Student: The target is the DNA binding domain of 6-O-methylguanine DNA methyltransferase from Micrococcaceae.

Its sequence: MRTEYVEAVLALARLIPPGRVLAYGDLAELLGVGGPRQIGAVMSRYGSSVPWWRVLRASGQPPRCHEGRAREHYLAEDTPLHRGGEDAAECRVRMAAARWQPDDAAWDRIARLARQAAGTADVGSAPAVRGDEGNVSAP

The starting minibinder: MRRRRAGLTNREWWQRTAPLRNRMDDDISYAERNQGVTFDDEDDFAHAVYGLSIDELALRELAEQ

Folding the sequences together gives this model.
């Protein structure tokens, strides 16, 4: 998985404000590349340094294996939760109430991250990185 | 940004389709709580219930309203 893609996913997760969430598919939609499985793989492997509890399943269920810790964060951030999760494993975020709606400044950042995830960020100048001289592919 | 979105920018598409996604998430949550059926995301729900991708369902909803 490309470093630029991983970094874009993590940076996007960092933009989500306290008390707001996105589903895995939402991150893929905002970046315009990849799918919820690729987002989940990035979050599982590299997500410990970002607010990982704010990225969850479309059902409102927290990331697997971290439900209790995610619940603590949701309570601390006043994240909207469904009632009736008396079973500790059944914590659910109310997605319609909690889904992040980015403001203008966030949209500028998301647009840059989407270009980075696609591998087109900051490529207007085609620097010769490889040193192969015989390749005729357009930069 | 490379997905088909009826000529809308990614921002316009996200903003105009957000109510549909919010309703679908409520429906997904209801199905899981009351019927034990799980879905990974809105696109899986749209395929299972409507036979359409989330993008196709969103285009249909926008055209009707």
């Amino acid at each position: 998985m490309r470093t630029e893609y991983v970094e874009a996913v993590l940076a996007l997760a960092r933009l989500i404000p306290p008390g707001r969430v996105l589903a895995y598919g939402d991150l893929a939609e905002l970046l315009g590349v990849g799918g919820p499985r690729q987002i989940g793989a990035v979050m599982s492997r590299y997500g410990s340094s970002v607010p990982w509890w704010r990225v969850l399943r479309a059902s409102g269920q927290p990331p697997r294996c971290h439900e209790g810790r995610a619940r603590e964060h949701y309570l601390a951030e006043d994240t909207p939760l469904h009632r009736g999760g008396e079973d500790a494993a059944e914590c659910r975020v109310r997605m319609a109430a909690a889904r992040w709606q980015p403001d203008d400044a966030a949209w500028d950042r998301i647009a840059r991250l989407a270009r980075q995830a696609a591998g087109t960020a900051d490529v207007g100048s085609a620097p010769a990185v490889r040193g192969d001289e015989g390749n005729v592919s357009a930069p | 940004m490379r997905r088909r979105r009826a000529g809308l920018t990614n921002r316009e598409w996200w903003q105009r389709t957000a109510p549909l996604r919010n309703r679908m998430d409520d429906d997904i949550s209801y199905a899981e709580r009351n019927q034990g059926v799980t879905f990974d995301d809105e696109d899986d729900f749209a395929h299972a219930v409507y036979g359409l991708s989330i993008d196709e369902l969103a285009l249909r909803e926008l055209a009707e309203q």

Tutor: Every structure and binding effect we discuss is computed rather than measured.

Student: Would the binder replacement N22H be predicted to mature affinity?

Tutor: Yes, it matures predicted affinity and becomes the current lead. N22 touches target A96 and hydrogen-bonds to target R99, whereas H22 has no stable partner. The benefit may be indirect: binder N10 and D40 gain hydrogen bonds to the target's backbone.

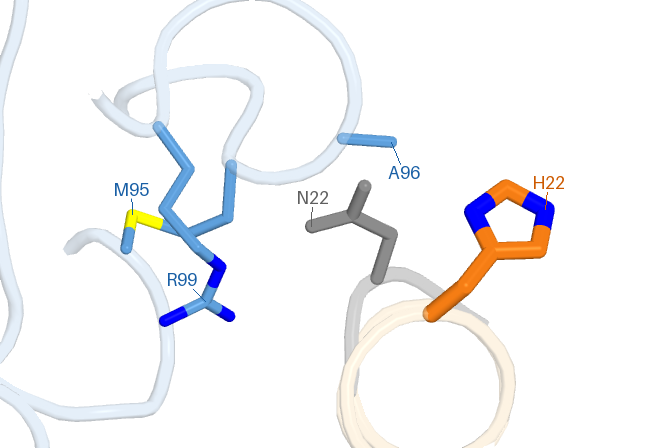
N22H near target M95, A96 and R99, with the old side chain gray, the new orange and target residues blue. Each close-up shows one of several predicted models, with close polar atoms joined by dashes; a bond that most other predictions lack is treated as absent in the text.

Student: Up, down or flat: how does W14F with D25S affect predicted binding?

Tutor: Up, and both carry forward. The smaller F14 ring still lies against the target's hydrophobic L22, L30 and W107. S25 trades a salt bridge with target R99 for a hydrogen bond to target A58's backbone. Neither replacement can take sole credit.

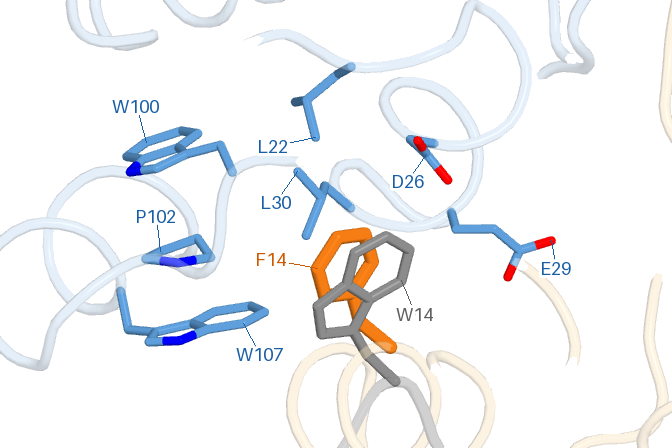
W14F beside target L22, D26, L30 and W107.

Student: Is the R5F, F14W variant expected to bind more tightly than the current lead?

Tutor: No, less tightly, by prediction. F5 loses arginine's salt bridge to target E29. W14 adds contact with that glutamate, but the binder shifts position.

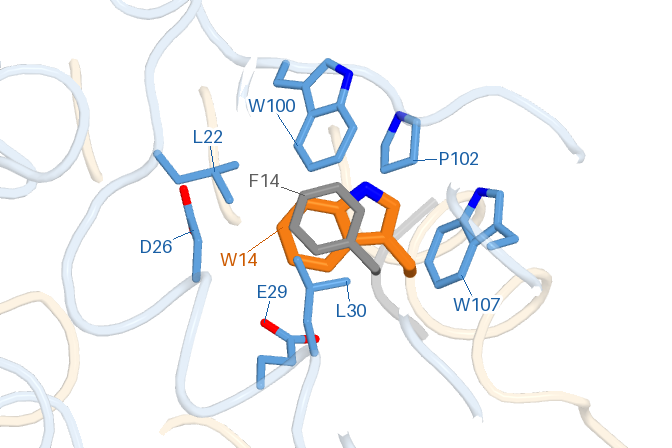
F14W beside target L22, E29, L30 and W107.

Student: What is the modelled binding consequence of N10H with R11V?

Tutor: Decline. H10 moves its hydrogen bond from the backbone of target L30 to that of E29, and the binder sits differently. V11 still touches target W107 but cannot replace the salt bridge to target D104, a plausible cost.

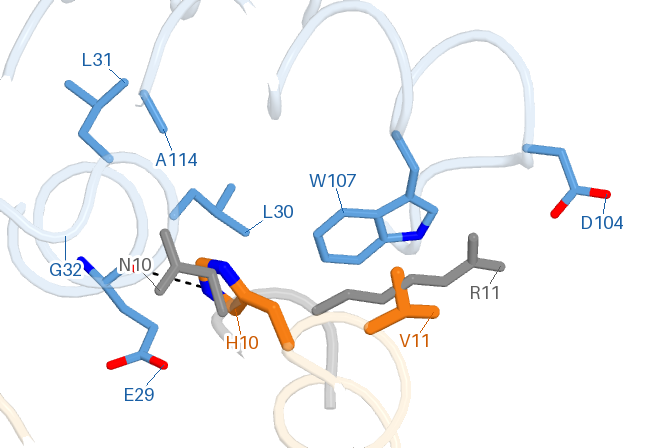
N10H and R11V near target E29, L30, D104 and W107.

Student: Would E32A with D44Y count as affinity-maturing in the predictions?

Tutor: No, it sharply erodes predicted affinity. Alanine removes the charge that pairs with target R92, while D44 has no steady partner in the current lead. The variant cannot be placed reliably, so its new contacts are unknown.

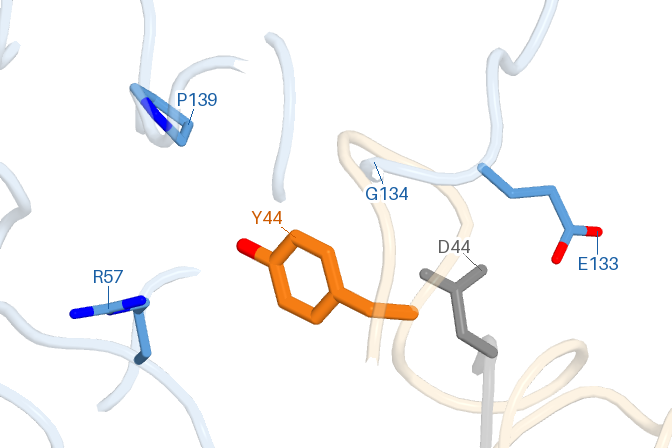
D44Y laid onto the earlier design's pose, with target R57, E133 and P139.

Student: Does R2I with I28Q send computed binding up, down or nowhere?

Tutor: Far down. In the current lead, R2 hydrogen-bonds to target G34's backbone and I28 rests on target S59. Both replacements change the polarity at those contacts, but the resulting arrangement is too uncertain to interpret.

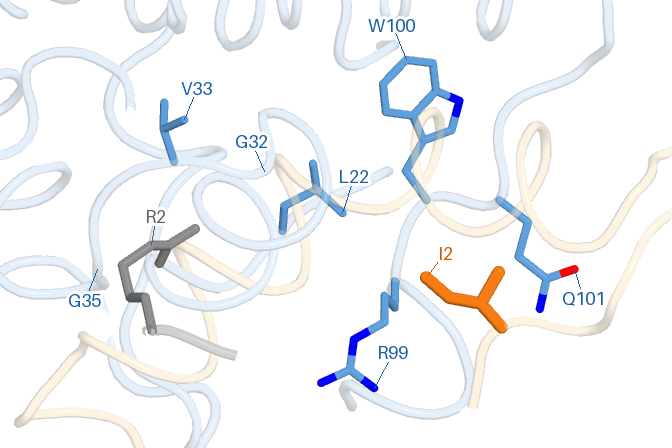
R2I laid onto the earlier design's pose, with target G32, V33 and G35.

Student: Should the E42R variant bind more tightly than the current lead?

Tutor: No, it is predicted to bind less tightly. Arginine turns an unfavorable closeness to target D26 into a salt bridge, but puts positive charge near target R99. Binder R5 and R21 also lose contacts with target E29. With both charges nearby, reversal may simply exchange one repulsion for another.

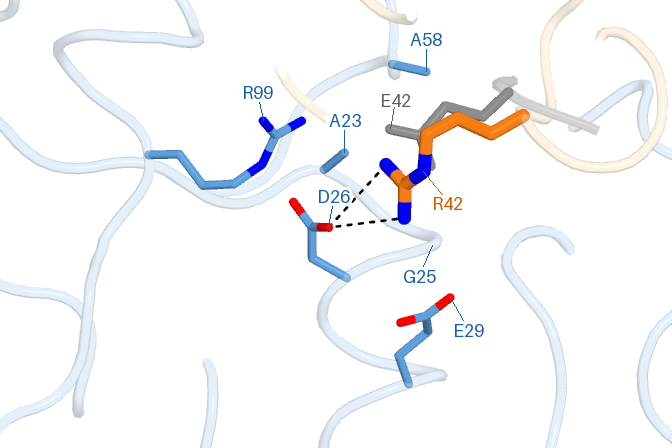
E42R near target D26, A58 and R99.

Student: How would you sum up the predicted binding effect of W13H with Q15V?

Tutor: Steep decline. W13 donates a hydrogen bond to target E29, while Q15 only grazes target W107. That makes losing tryptophan the likelier cause, though no dependable structure of the variant confirms it.

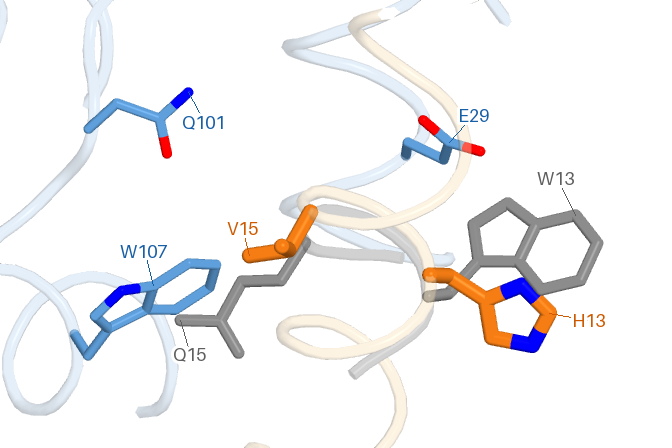
W13H and Q15V near target E29, Q101 and W107.

Student: Would N10Y with H22W be expected to mature affinity?

Tutor: No, expected affinity erodes severely. In the current lead, N10 bonds to target L30's backbone, and H22 now touches target A96 and hydrogen-bonds to target R99. Larger rings may not fit, but the variant's placement is unresolved.

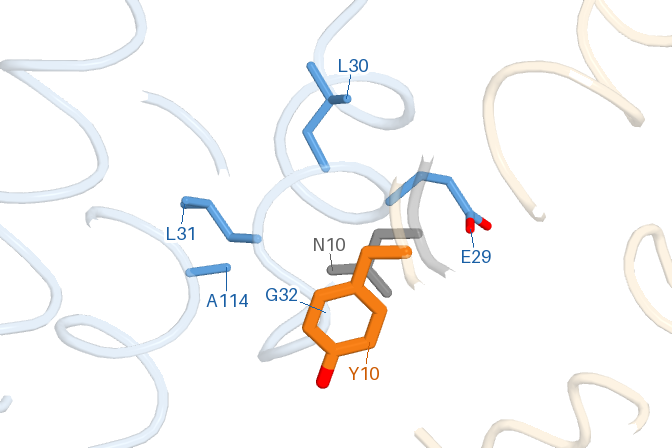
N10Y near target E29, L30, L31 and G32.

Student: Up, down or flat for predicted binding with R3Q and F14I?

Tutor: Down. Position 3 has no lasting contact either way. I14 keeps target L30 and W107 and adds E29, but loses L22 and D26, and binder W13 loses its hydrogen bond. A branched side chain may cover this patch less well than a flat ring.

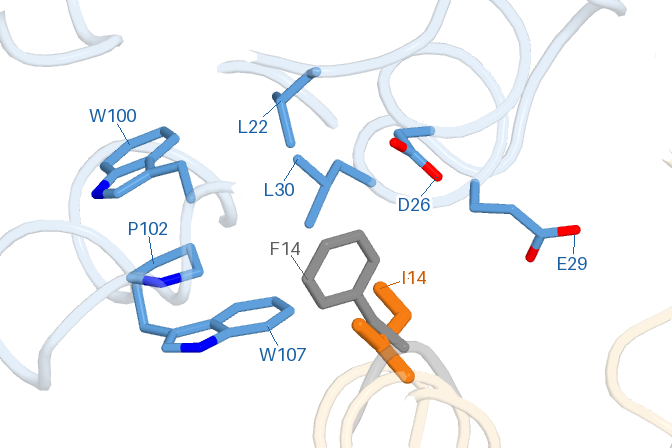
F14I beside target L22, D26, L30 and W107.

Student: Is the A18R, D41N variant modelled to bind more tightly than the current lead?

Tutor: Yes, more tightly in the model, and both are kept. Where alanine has no steady contact, the longer R18 reaches target Q101 and hydrogen-bonds to target R99's backbone. N41 touches target P36 just as aspartate does, so R18 seems the likelier contributor, though it is not isolated.

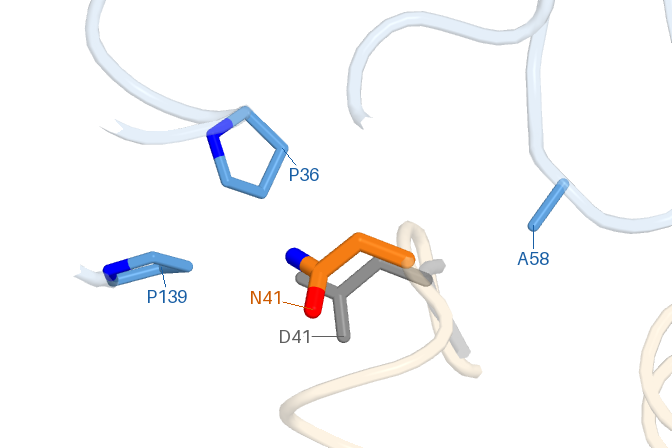
D41N near target P36, A58 and P139.

Student: What happens to computed binding with N10F and S25I?

Tutor: Decline, and a large one. N10 now only brushes the target, but S25 hydrogen-bonds to target R99 and the backbone of A58. Isoleucine's side chain can do neither, which may matter, although no trustworthy arrangement emerges.

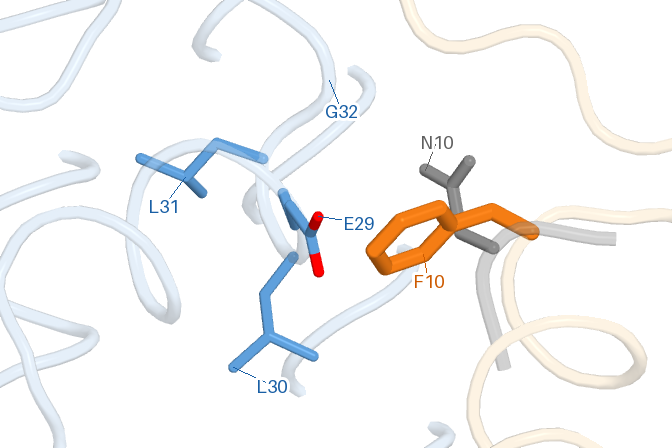
N10F near target E29, L30, L31 and G32.

Student: Would F14L with D44H be considered affinity-maturing?

Tutor: No, it greatly erodes predicted affinity. L14 retains target L30 and W107 but loses D26, and H44 gives up the salt bridge D44 now makes with target R37. The binder shifts, and its W13, H22 and D40 lose polar contacts too.

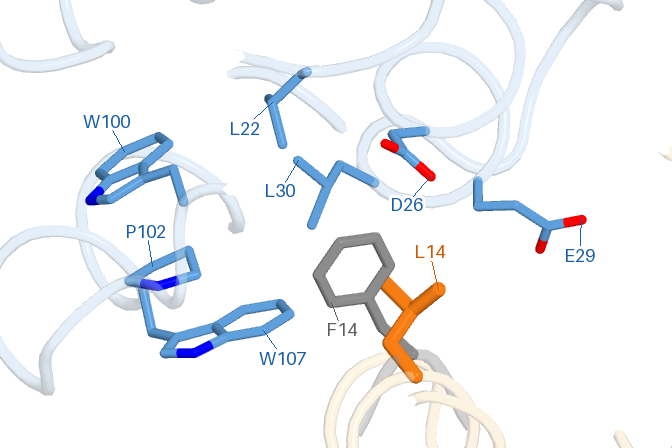
F14L beside target D26, L30 and W107.

Student: Which way does S29V with H47E move predicted binding, if at all?

Tutor: Up, so this variant becomes the current lead. V29 exchanges a hydrogen bond to target R92 for packing against target S59 and R92; arginine's long carbon stem can suit a nonpolar neighbor. Position 47 has no steady contact either way, though its added negative charge could contribute.

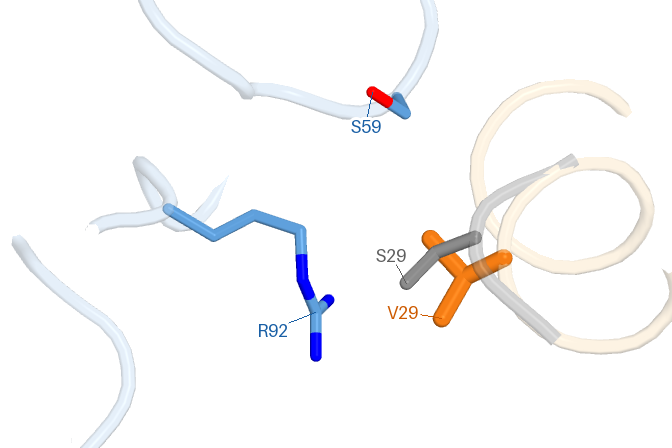
S29V beside target S59 and R92.

Student: Does the T38E, F45Y variant bind more tightly than the current lead in the predictions?

Tutor: Yes, predicted binding tightens, and both carry forward. Unlike threonine, E38 in the binder's loop forms a salt bridge with target R64, a plausible source of the gain. Neither ring at 45 steadily engages the target. Meanwhile, target E29 loses salt bridges with binder R3 and R5 but gains contacts with binder W13, F14 and T17.

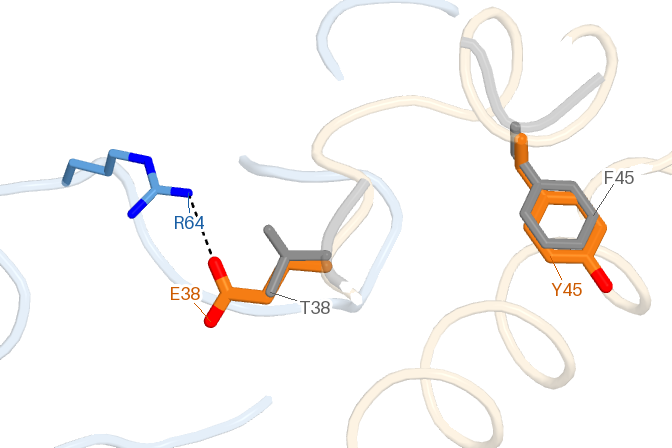
T38E and F45Y with target R64.

Student: What verdict describes the expected binding effect of I28V with D44E?

Tutor: Decline, by a wide margin. V28 still touches target S59, and E44 still pairs with target R37. Binder D40 loses its packing against target R57, but the contacts do not explain so large a drop.

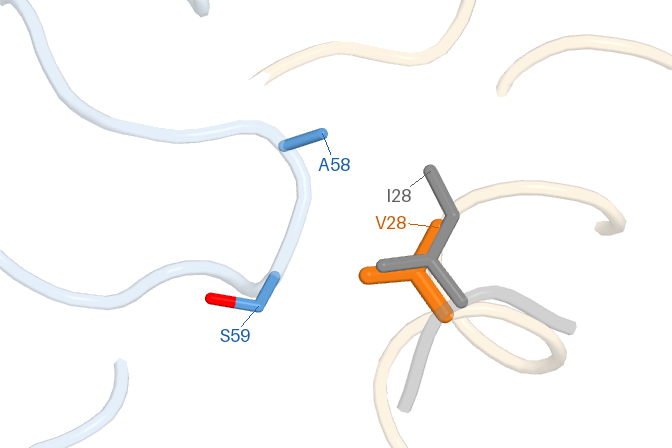
I28V beside target A58 and S59.

Student: Would R3K with T17Y mature computed affinity?

Tutor: No, computed affinity erodes heavily. Position 3 lacks a stable partner before and after. Y17 leans on target E29 instead of hydrogen-bonding to it, and binder R18 swaps its salt bridges with target D26 and E29 for bonds to the target's backbone. The bulky ring may disturb this polar network.

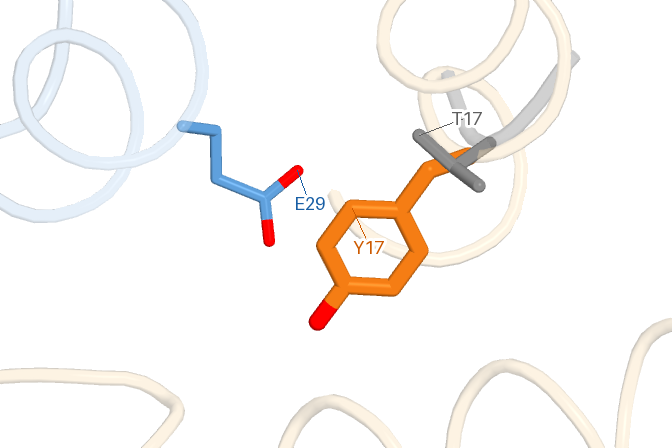
T17Y beside target E29.

Student: Which design comes out best overall?

Tutor: The one carrying W14F, A18R, N22H, D25S, S29V, T38E, D41N, F45Y and H47E. Its predicted binding is far better than the starting design's, and its interface is modelled with confidence.

Its sequence: MRRRRAGLTNREWFQRTRPLRHRMSDDIVYAERNQGVEFDNEDDYAEAVYGLSIDELALRELAEQ

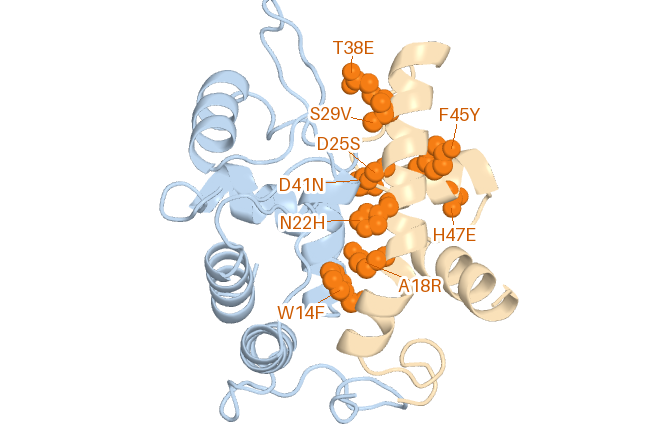
The final complex, with the target pale blue, the binder pale orange and side chains that differ from the start as orange spheres.

Student: What does this target want from a binder?

Tutor: The predictions favor a first helix that sets phenylalanine 14 against target L30 and W107, with polar contacts around it. Binder R11 pairs with target D104, while binder W13, T17, R18 and R21 offer hydrogen bonds or positive charge to target E29. Farther along, they favor histidine at 22, a small hydrogen-bonding serine at 25, and branched nonpolar residues at 28 and 29 against target S59.

They also favor acids facing the target's arginines: binder E32, E38 and D44 meet target R92, R64 and R37 respectively, while binder D40 bonds backbone to backbone with target A58.

They disfavor arginine at binder position 42. The other warnings come from paired replacements, so blame is less certain: avoid rings at 10 and 17, aliphatic residues at 14, extra bulk at 22 and 25, and stripping charges from salt bridges. Even conservative replacements at 28 and 44, made together, carry a large predicted cost.